# A nanobody against an HxlR-type helix-turn-helix protein

A lone tryptophan, set in a proline-bearing loop, marks the site on this HTH hxlR-type domain-containing protein from Pseudomonadota. Beside it lies a largely nonpolar helical surface with a few charged side chains.

Target sequence: MRDLPKRPPLDPCPIEEVIAVVGGKWKARILLFLAAGPVALAGLRAHLPRAAKPVLLKQLAALEADGLVESMAIARGQAQVREYRLSADGKALVEHLALLLPWALPRLRARGEDWTAPDVPGQTTGLLIPA

Starting nanobody: QVQLQESGGGLVQPGGSLRLSCAASGDVSRLLAVGWYRQSPGKQRELVATIFSSGRKIHVYSVKGRFTISRENAKNAWYLQMNSLKPEDTGVYYCHAITLNFTQSWGQGTQVTVSS

The two are predicted to dock like this:
């Protein structure tokens, strides 16, 4: 028999749901990196070199279980490579998270904590914006 | 770096209309979102509306049904059509852009004044 929770469950909170699905050291970073398009595990490892491979795979599995990331085996020559991408729900979440940047970035600067966005390979988003 | 330049502000009477324009230049190939913020005297800058590269739009409650954000892909331009303007819409309107690698850029702002 599975035991009851150690303390009474709280009422549902929409903000706690967001925190639960993006929380931790790596999940938000993975989601933001995938905003630019699908990547193989090697690309994620190059972007997040301080995360061990088993840690990244565990985070990706959790994001898949939450319906935010999808994976697909694709053919690359005679081999297959697993490619990761945002689901439709994951894309919507990342778009909403991006609206927090005007609030968040000044707070980091005020604490002297600069954030430098990593370079991500170019991707056409469907906007007709001249270079 | 993305540079943004707003235009179209001005003085109008209550109930009037204005169309704000935002032209983007520089490294514009990687935009995720373009939107409008406004700042009334003595207040913080607040969101008005955003359009994402996906085409999805967000309008805050106070302008819903009165303001419409849109984009013109061929001109690298975004618009805020403001109808049924009220005195509380008075403020400086800023164009804002977010890139796919999550940096941001702001325009210099355009004044909108709604008074009788």
């Amino acid at each position: 028999m599975r035991d009851l929770p150690k303390r009474p469950p709280l009422d549902p909170c929409p903000i706690e749901e967001v925190i639960a699905v993006v929380g931790g050291k790596w999940k938000a970073r993975i989601l933001l990196f995938l905003a630019a398009g699908p990547v193989a595990l090697a690309g994620l490892r190059a972007h997040l070199p301080r995360a061990a491979k088993p840690v990244l795979l565990k985070q990706l599995a959790a994001l898949e279980a939450d319906g935010l990331v999808e994976s697909m085996a694709i053919a690359r020559g005679q081999a297959q490579v697993r490619e990761y991408r945002l689901s439709a729900d994951g894309k919507a979440l990342v778009e909403h998270l991006a609206l927090l940047l005007p609030w968040a970035l000044p707070r980091l600067r005020a604490r002297g904590e600069d954030w430098t966005a990593p370079d991500v390979p170019g991707q056409t988003t469907g906007l007709l914006i001249p270079a | 770096q993305v540079q943004l330049q707003e235009s179209g502000g001005g003085l109008v009477q209550p109930g009037g209309s204005l169309r704000l324009s935002c032209a983007a230049s520089g490294d514009v190939s990687r935009l995720l979102a373009v939107g409008w913020y406004r700042q009334s005297p003595g207040k913080q800058r607040e969101l008005v509306a955003t359009i994402f590269s996906s085409g999805r739009k967000i309008h805050v409650y106070s302008v819903k049904g009165r303001f419409t954000i849109s984009r013109e892909n061929a001109k690298n331009a975004w618009y805020l059509q403001m109808n049924s303007l009220k005195p509380e819409d008075t403020g400086v309107y800023y164009c804002h852009a977010i890139t796919l690698n999550f940096t941001q850029s702001w325009g210099q702002g355009t004044q909108v004044t709604v008074s009788s």

All structures and outcomes came from computational prediction, and real binding may differ. Residues are numbered sequentially, without an antibody scheme. Each candidate was built on the best design so far, the incumbent, and every replacement was in the binder.

## 1. Positions 32 and 101

The first candidate changed Leu32 to Phe in CDR1 and Asn101 to Ser in CDR3. Leu32 had grazed target Glu95 and Ala98. Asn101 had rested on target Ala117 and Val120 and hydrogen-bonded to the Pro118 backbone.

This variant was predicted to be a better binder and became the incumbent. Phe32 packed against target Glu95 and Ala98, and Ser101 made a backbone hydrogen bond to target Trp115. Binder Ile98 also reached target Leu101, and binder Leu100 met target Ala36. The larger ring probably covered the helix better, though neither replacement was tested alone.

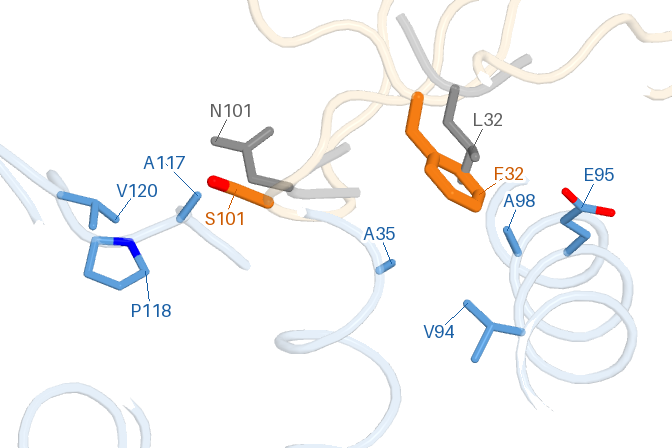
Leu32 to Phe and Asn101 to Ser near target Glu95, Ala98 and Ala117, with old side chains gray, new ones orange and target residues blue. Each close-up shows one of several predicted models, with close polar atoms joined by dashes; the description keeps to bonds found in a majority of the models.

## 2. Positions 32, 34 and 104

Next came Phe32 to Tyr, Val34 to Ser and, in CDR3, Gln104 to Asp. Phe32 had covered target Glu95 and Ala98, Val34 had no lasting contact, and Gln104 had leaned on target Leu105.

Placed in the incumbent, these replacements shifted predicted binding favorably and were kept. Tyr32 packed on target Ala35 and Ala98 and hydrogen-bonded to the Glu95 backbone, while binder Leu100 gained target Ala35. Asp104 stayed on target Leu105, and Ser34 made no steady contact. Adding a hydroxyl without giving up the ring may have helped.

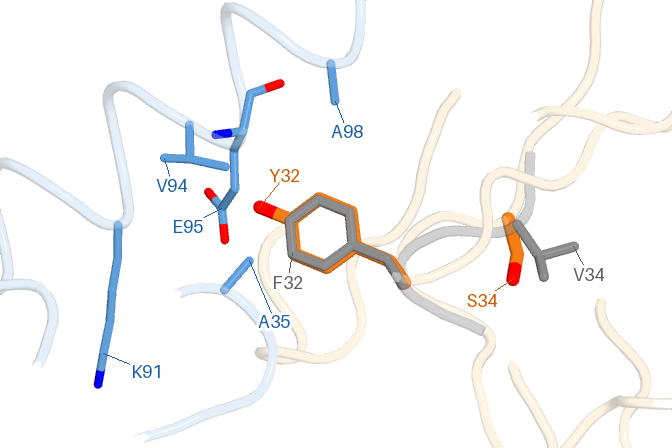
Phe32 to Tyr and Val34 to Ser, with target Ala35, Glu95 and Ala98.

## 3. Positions 52, 96 and 103

This candidate combined Phe52 to His in CDR2 with His96 to Leu and Thr103 to Gly in CDR3. Phe52 had lain across target Glu95 and Leu99, binder His96 had met target Pro102, and Thr103 had brushed target Trp115.

Introduced together, they severely impaired predicted binding. No reliable complex emerged, so the cause was uncertain, but a smaller, more polar ring at 52 might cover target Leu99 poorly.

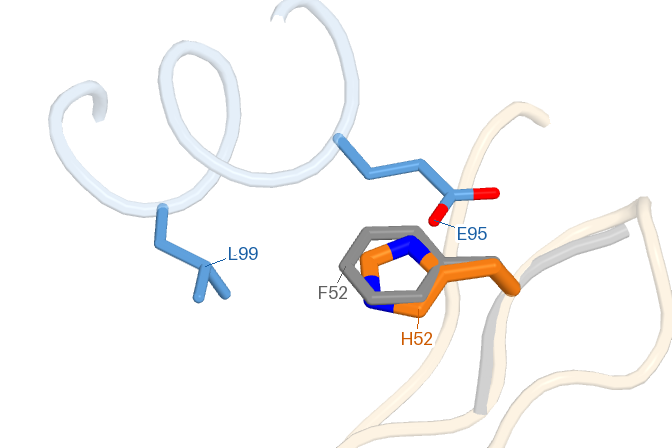
Phe52 to His, overlaid on the incumbent's pose, with target Glu95 and Leu99.

## 4. Positions 29 and 53

Ser29 to Phe in CDR1 was paired with Ser53 to Asn in CDR2. Neither serine had touched the target consistently.

With these replacements, the binder was expected to grip about as well as before, and the incumbent stayed. Both new side chains also lacked steady contacts, which probably explained the indifference. Binder Arg30 picked up target Gln123, while binder Leu100 lost target Ala35.

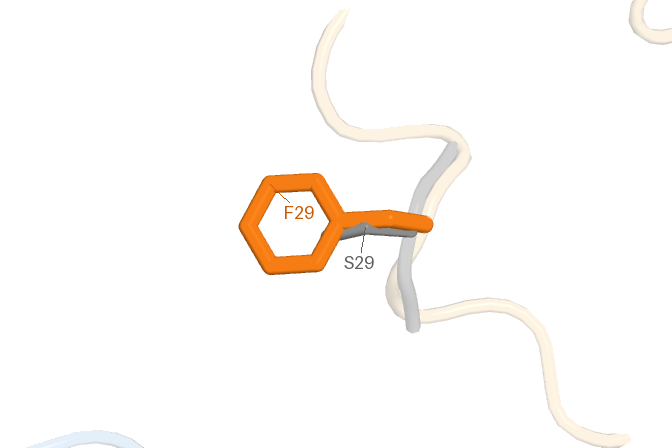
Ser29 to Phe, with no target residue near enough to be drawn.

## 5. Positions 100 and 104

CDR3 received Leu100 to Ile and Asp104 to Ile. Leu100 had sat on target Ala35 and Ala36, and Asp104 on target Leu105.

The pair made the nanobody bind worse in the prediction and was dropped. Ile100 added target Val120, and Ile104 added target Leu101 and Pro102, but the pose shifted and binder Ile98 lost target Leu101. The extra nonpolar contact may have come at the expense of the overall fit.

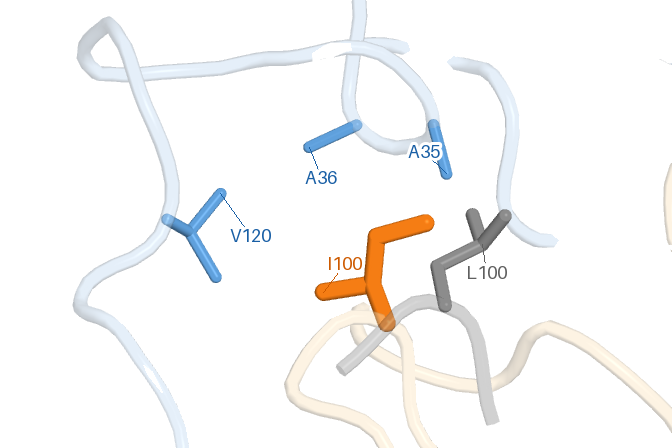
Leu100 to Ile, with target Ala35, Ala36 and Val120.

## 6. Positions 98, 101 and 102

The replacements were Ile98 to Val, Ser101 to Ile and Phe102 to Tyr, all in CDR3. Ile98 had packed on target Ala98 and Leu101, and Ser101 had skimmed target Trp115 and Ala117. Phe102 had nestled among target Leu32, Ala35, Val94, Ala98 and Leu101, with a backbone hydrogen bond to Trp115.

The variant was modelled as a worse binder than the incumbent. Tyr102 hydrogen-bonded to the backbone of target Leu32 but lost Ala35, Val94 and Ala98. Both it and Ile101 made backbone bonds to target Trp115. Val98 lost target Ala98, and binder Leu100 lost target Ala35. The new bonds apparently did not repay the lost packing.

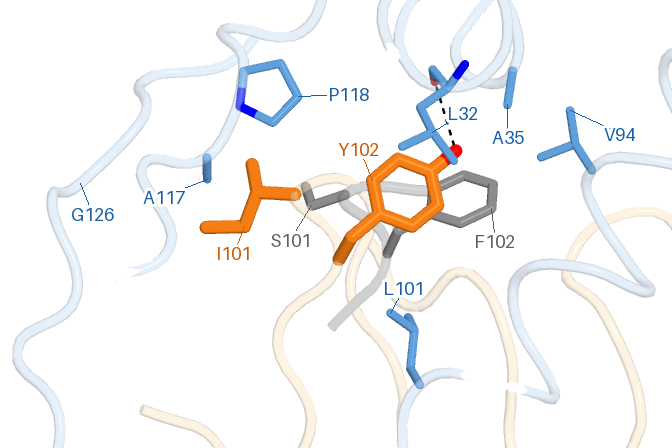
Phe102 to Tyr and Ser101 to Ile, with target Leu32, Ala35, Val94, Leu101 and Ala117.

## 7. Positions 52, 102 and 103

Phe52 to Ser came with Phe102 to Met and Thr103 to Val. The phenylalanines had occupied the target's Glu95–Leu99 patch and its Leu32–Leu101 pocket, respectively, and Thr103 had only grazed target Trp115.

In the incumbent's background, the set shifted predicted binding very unfavorably, leaving no dependable pose. Serine is much smaller than phenylalanine and methionine more flexible, so either could have loosened a close fit.

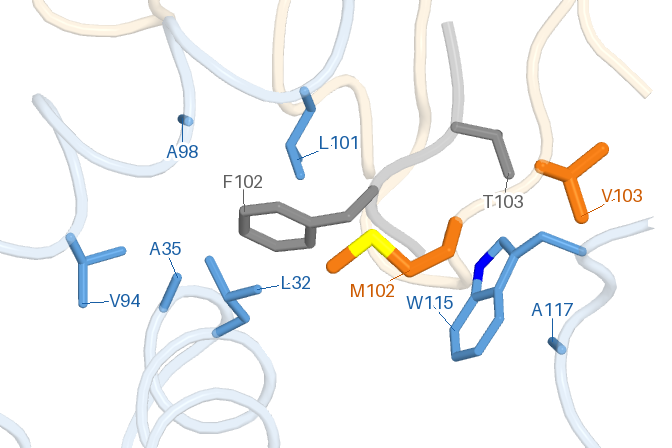
Phe102 to Met and Thr103 to Val, with target Leu32, Val94, Leu101 and Trp115.

## 8. Positions 54, 102 and 103

This candidate carried Ser54 to Tyr in CDR2, Phe102 to Gln and Thr103 to Gln. Ser54 had hydrogen-bonded to target Glu95, Phe102 had filled the nonpolar pocket, and Thr103 had lain at the edge of target Trp115.

These replacements greatly impaired computed binding, and the binder could not be placed with confidence. An amide would probably find few partners in that pocket, and tyrosine might crowd target Glu95.

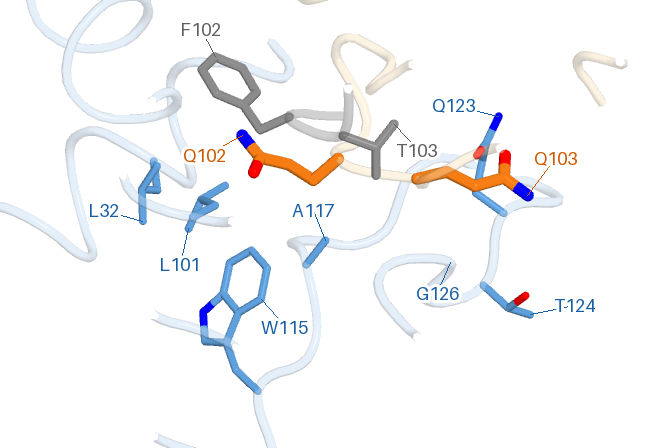
Phe102 to Gln and Thr103 to Gln, with target Leu32, Leu101 and Trp115.

## 9. Positions 100 and 104

Leu100 to Val was joined by Asp104 to Ser. Leu100 had spanned target Ala35 and Ala36, and Asp104 had rested on target Leu105.

With this pair, the binder was predicted to grip far worse. Val100 kept only target Ala36, and Ser104 scarcely reached target Leu105. Both side chains may have been too short, although the loss seemed large for such modest changes in contact.

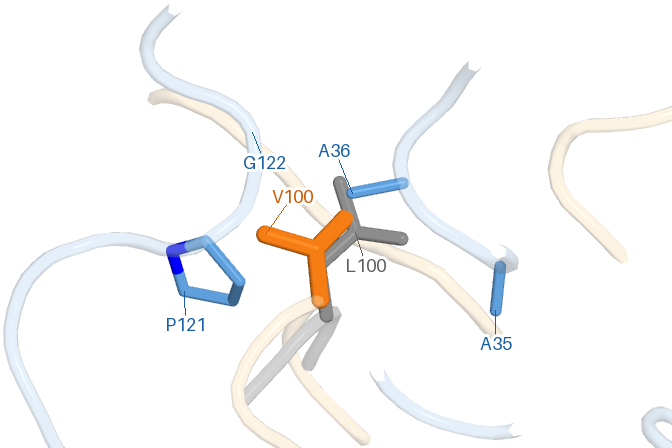
Leu100 to Val, with target Ala35 and Ala36.

## 10. Positions 50, 52 and 104

Thr50 to Trp and Phe52 to Leu in CDR2 accompanied Asp104 to Phe. Thr50 and Phe52 had shared target Leu99, with Phe52 also on Glu95, while Asp104 had touched target Leu105.

The combination made modelled binding far worse and gave no credible pose. Large rings at 50 and 104 may not have fitted against the helix, and the ring at 52 was lost as well.

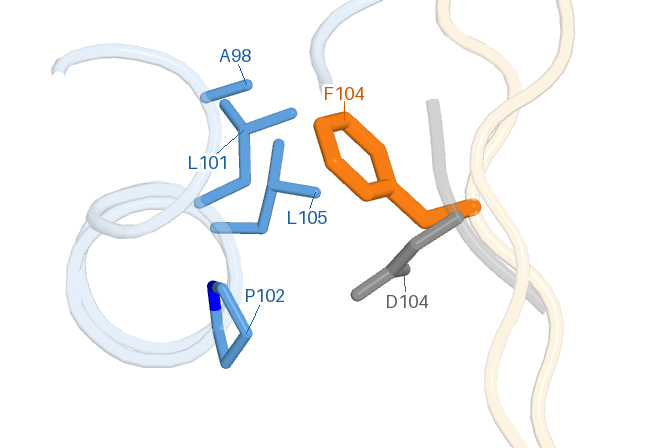
Asp104 to Phe, overlaid on the incumbent's pose, with target Leu101, Pro102 and Leu105.

## 11. Positions 32, 101 and 103

Here the replacements were Tyr32 to Met, Ser101 to Gly and Thr103 to Glu. Tyr32 had packed on target Ala35 and Ala98 and bonded to the Glu95 backbone. Ser101 and Thr103 had lightly touched the target's Trp115 loop.

The variant was predicted to be a worse binder. Met32 merely brushed target Val94 and Ala98, and binder Phe102 lost target Ala35. Gly101 made a backbone bond to target Trp115, and Glu103 met target Thr116. Weaker packing without a ring at 32 was a plausible cause, consistent with the first candidate.

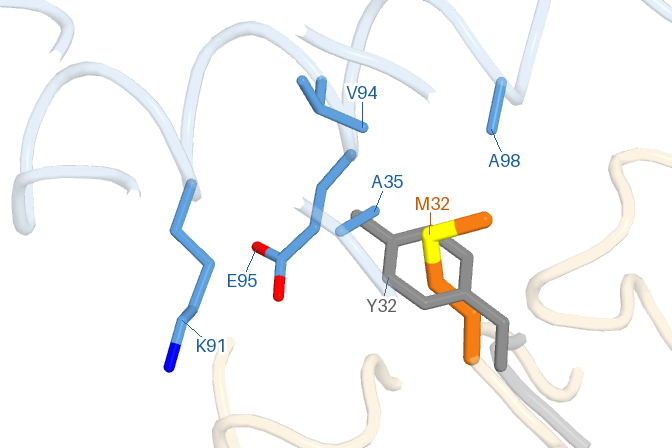
Tyr32 to Met, with target Ala35, Val94, Glu95 and Ala98.

## 12. Positions 30, 53 and 103

Arg30 to Leu in CDR1 was combined with Ser53 to Asn and Thr103 to Val. In the incumbent, Arg30 and Ser53 had no steady partner, and Thr103 only skirted target Trp115.

Together they shifted predicted binding favorably, and this candidate became the incumbent. Val103 packed on target Trp115, and binder Leu30 and Leu100 both reached target Val120. Asn53 made no steady contact, and Tyr32 lost its bond to the target Glu95 backbone. Nonpolar cover of the target loop probably helped. Val103 had also appeared in candidate 7, where the loss of the phenylalanines may have masked any benefit.

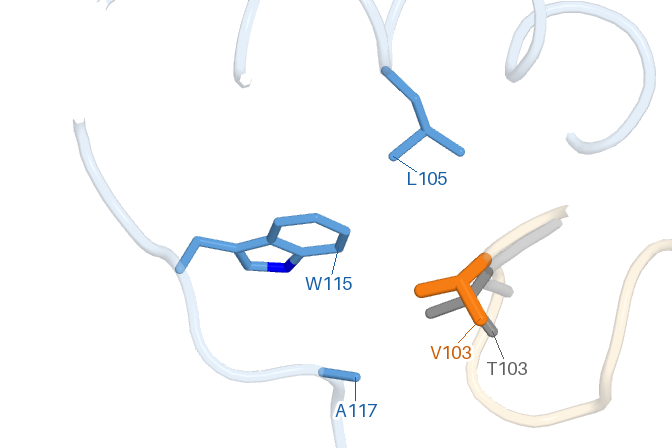
Thr103 to Val, with target Leu105, Trp115 and Ala117.

## 13. Positions 32, 100 and 102

Tyr32 to Pro, Leu100 to Phe and Phe102 to Tyr followed. Tyr32 had rested on target Ala98, Leu100 on target Ala35, Ala36 and Val120, and Phe102 in its pocket.

When introduced, they sharply impaired expected binding. Pro32 had no steady contact, binder Phe100 and Leu30 both missed target Val120, and framework Tyr37 lost target Pro102. Tyr102 again bonded to the backbone of target Leu32 while losing Ala35, Val94 and Ala98, suggesting that its hydroxyl forced a poorer seating of the ring.

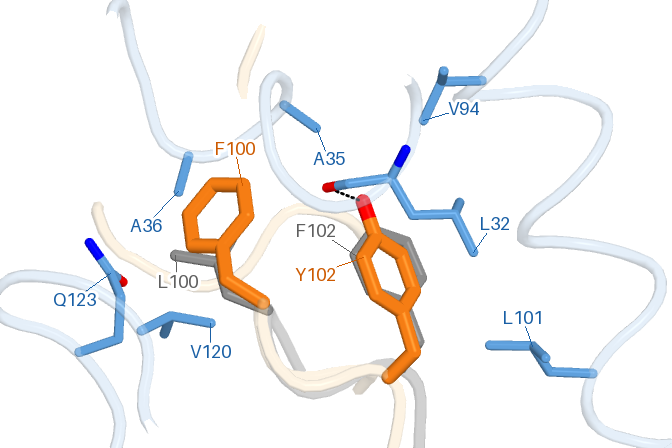
Phe102 to Tyr and Leu100 to Phe, with target Leu32, Ala35, Ala36 and Val120.

## 14. Positions 52, 98 and 101

This candidate held Phe52 to Tyr, Ile98 to Leu and Ser101 to Met. Phe52 had covered target Glu95 and Leu99, and Ile98 target Ala98 and Leu101. Ser101 had grazed target Ala117, Pro118 and Val120.

So altered, the binder gripped far worse in the model. Leu98 kept the same partners, and Met101 packed on target Ala117. Tyr52 bonded to the target Glu95 backbone but left Leu99, as did Thr50. Binder Leu30 and Tyr32 also lost their packing. As at 102, a hydroxyl may have drawn a ring off its nonpolar seat.

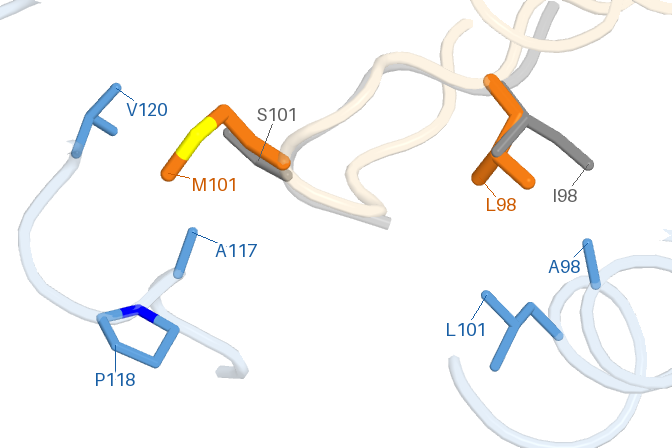
Ser101 to Met and Ile98 to Leu, with target Ala98, Leu101 and Ala117.

## 15. Positions 54, 56 and 104

Ser54 to Asn and Arg56 to Val in CDR2 came with Asp104 to Asn. Ser54 had hydrogen-bonded to target Glu95, and Arg56 had formed a salt bridge with it and a hydrogen bond to target His96. Asp104, still on target Leu105, by now also paired with target Arg109.

These replacements made predicted binding far worse, with no trustworthy pose. Neutral side chains could not preserve either salt bridge, which was a likely cause.

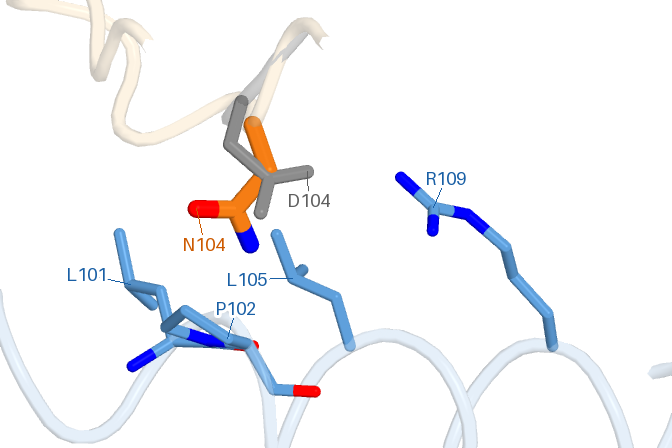
Asp104 to Asn, overlaid on the incumbent's pose, with target Leu105 and Arg109.

## 16. Positions 54 and 102

Ser54 to Leu was paired with Phe102 to Arg. Ser54 had bonded to target Glu95, and Phe102 had packed among target Leu32, Ala35, Val94, Ala98 and Leu101.

The variant was predicted to be a far worse binder, and its placement was unresolved. Leucine has no side-chain hydrogen-bond donor, and burying a charge in a nonpolar pocket would probably be costly.

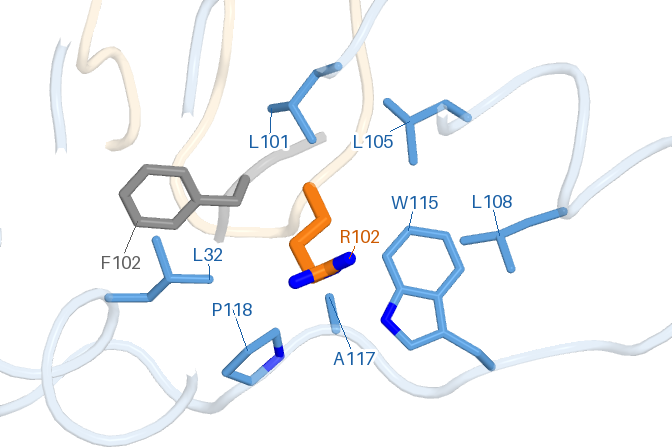
Phe102 to Arg, overlaid on the incumbent's pose, with target Leu32, Leu101 and Trp115.

## What the target wants from a binder

Candidate 12 was the best overall, carrying Leu30, Tyr32, Ser34, Asn53, Ser101, Val103 and Asp104 as its differences from the start. Its predicted binding was far better than the starting nanobody's, with moderate confidence in the interface.

Final sequence: QVQLQESGGGLVQPGGSLRLSCAASGDVSLLYASGWYRQSPGKQRELVATIFNSGRKIHVYSVKGRFTISRENAKNAWYLQMNSLKPEDTGVYYCHAITLSFVDSWGQGTQVTVSS

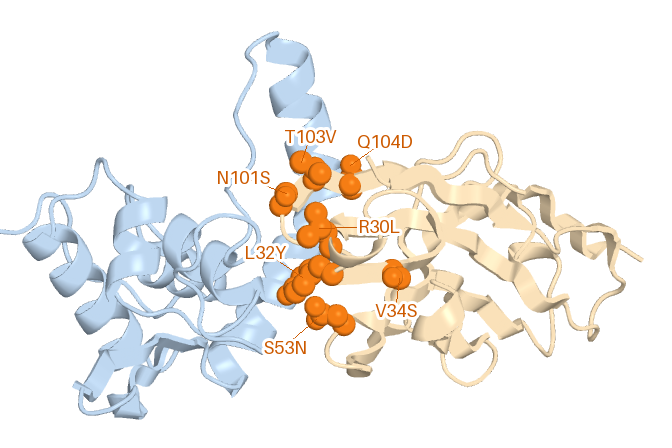
The whole final complex, with the target pale blue, the binder pale orange and side chains that differ from the start as orange spheres.

The predictions favored phenylalanine at binder position 102, in the pocket of target Leu32, Ala35, Val94, Ala98 and Leu101, and at 52, over target Glu95 and Leu99. Around these they favored an aromatic ring at 32 and aliphatic side chains at 30, 98, 100 and 103, the last against target Trp115. Binder Tyr37, His96 and Trp106 surrounded target Pro102. The preferred polar partners were binder Ser54 and Arg56 for target Glu95, and Asp104 for target Arg109.

Because replacements came in groups, these preferences remained inferences. The predictions argued against replacing either phenylalanine, even with tyrosine, and against shortening Ile98 or Leu100, adding bulk at 50 or 54, or removing the salt bridges. A hydrogen bond gained at the cost of nonpolar packing appeared to be a poor trade on this surface.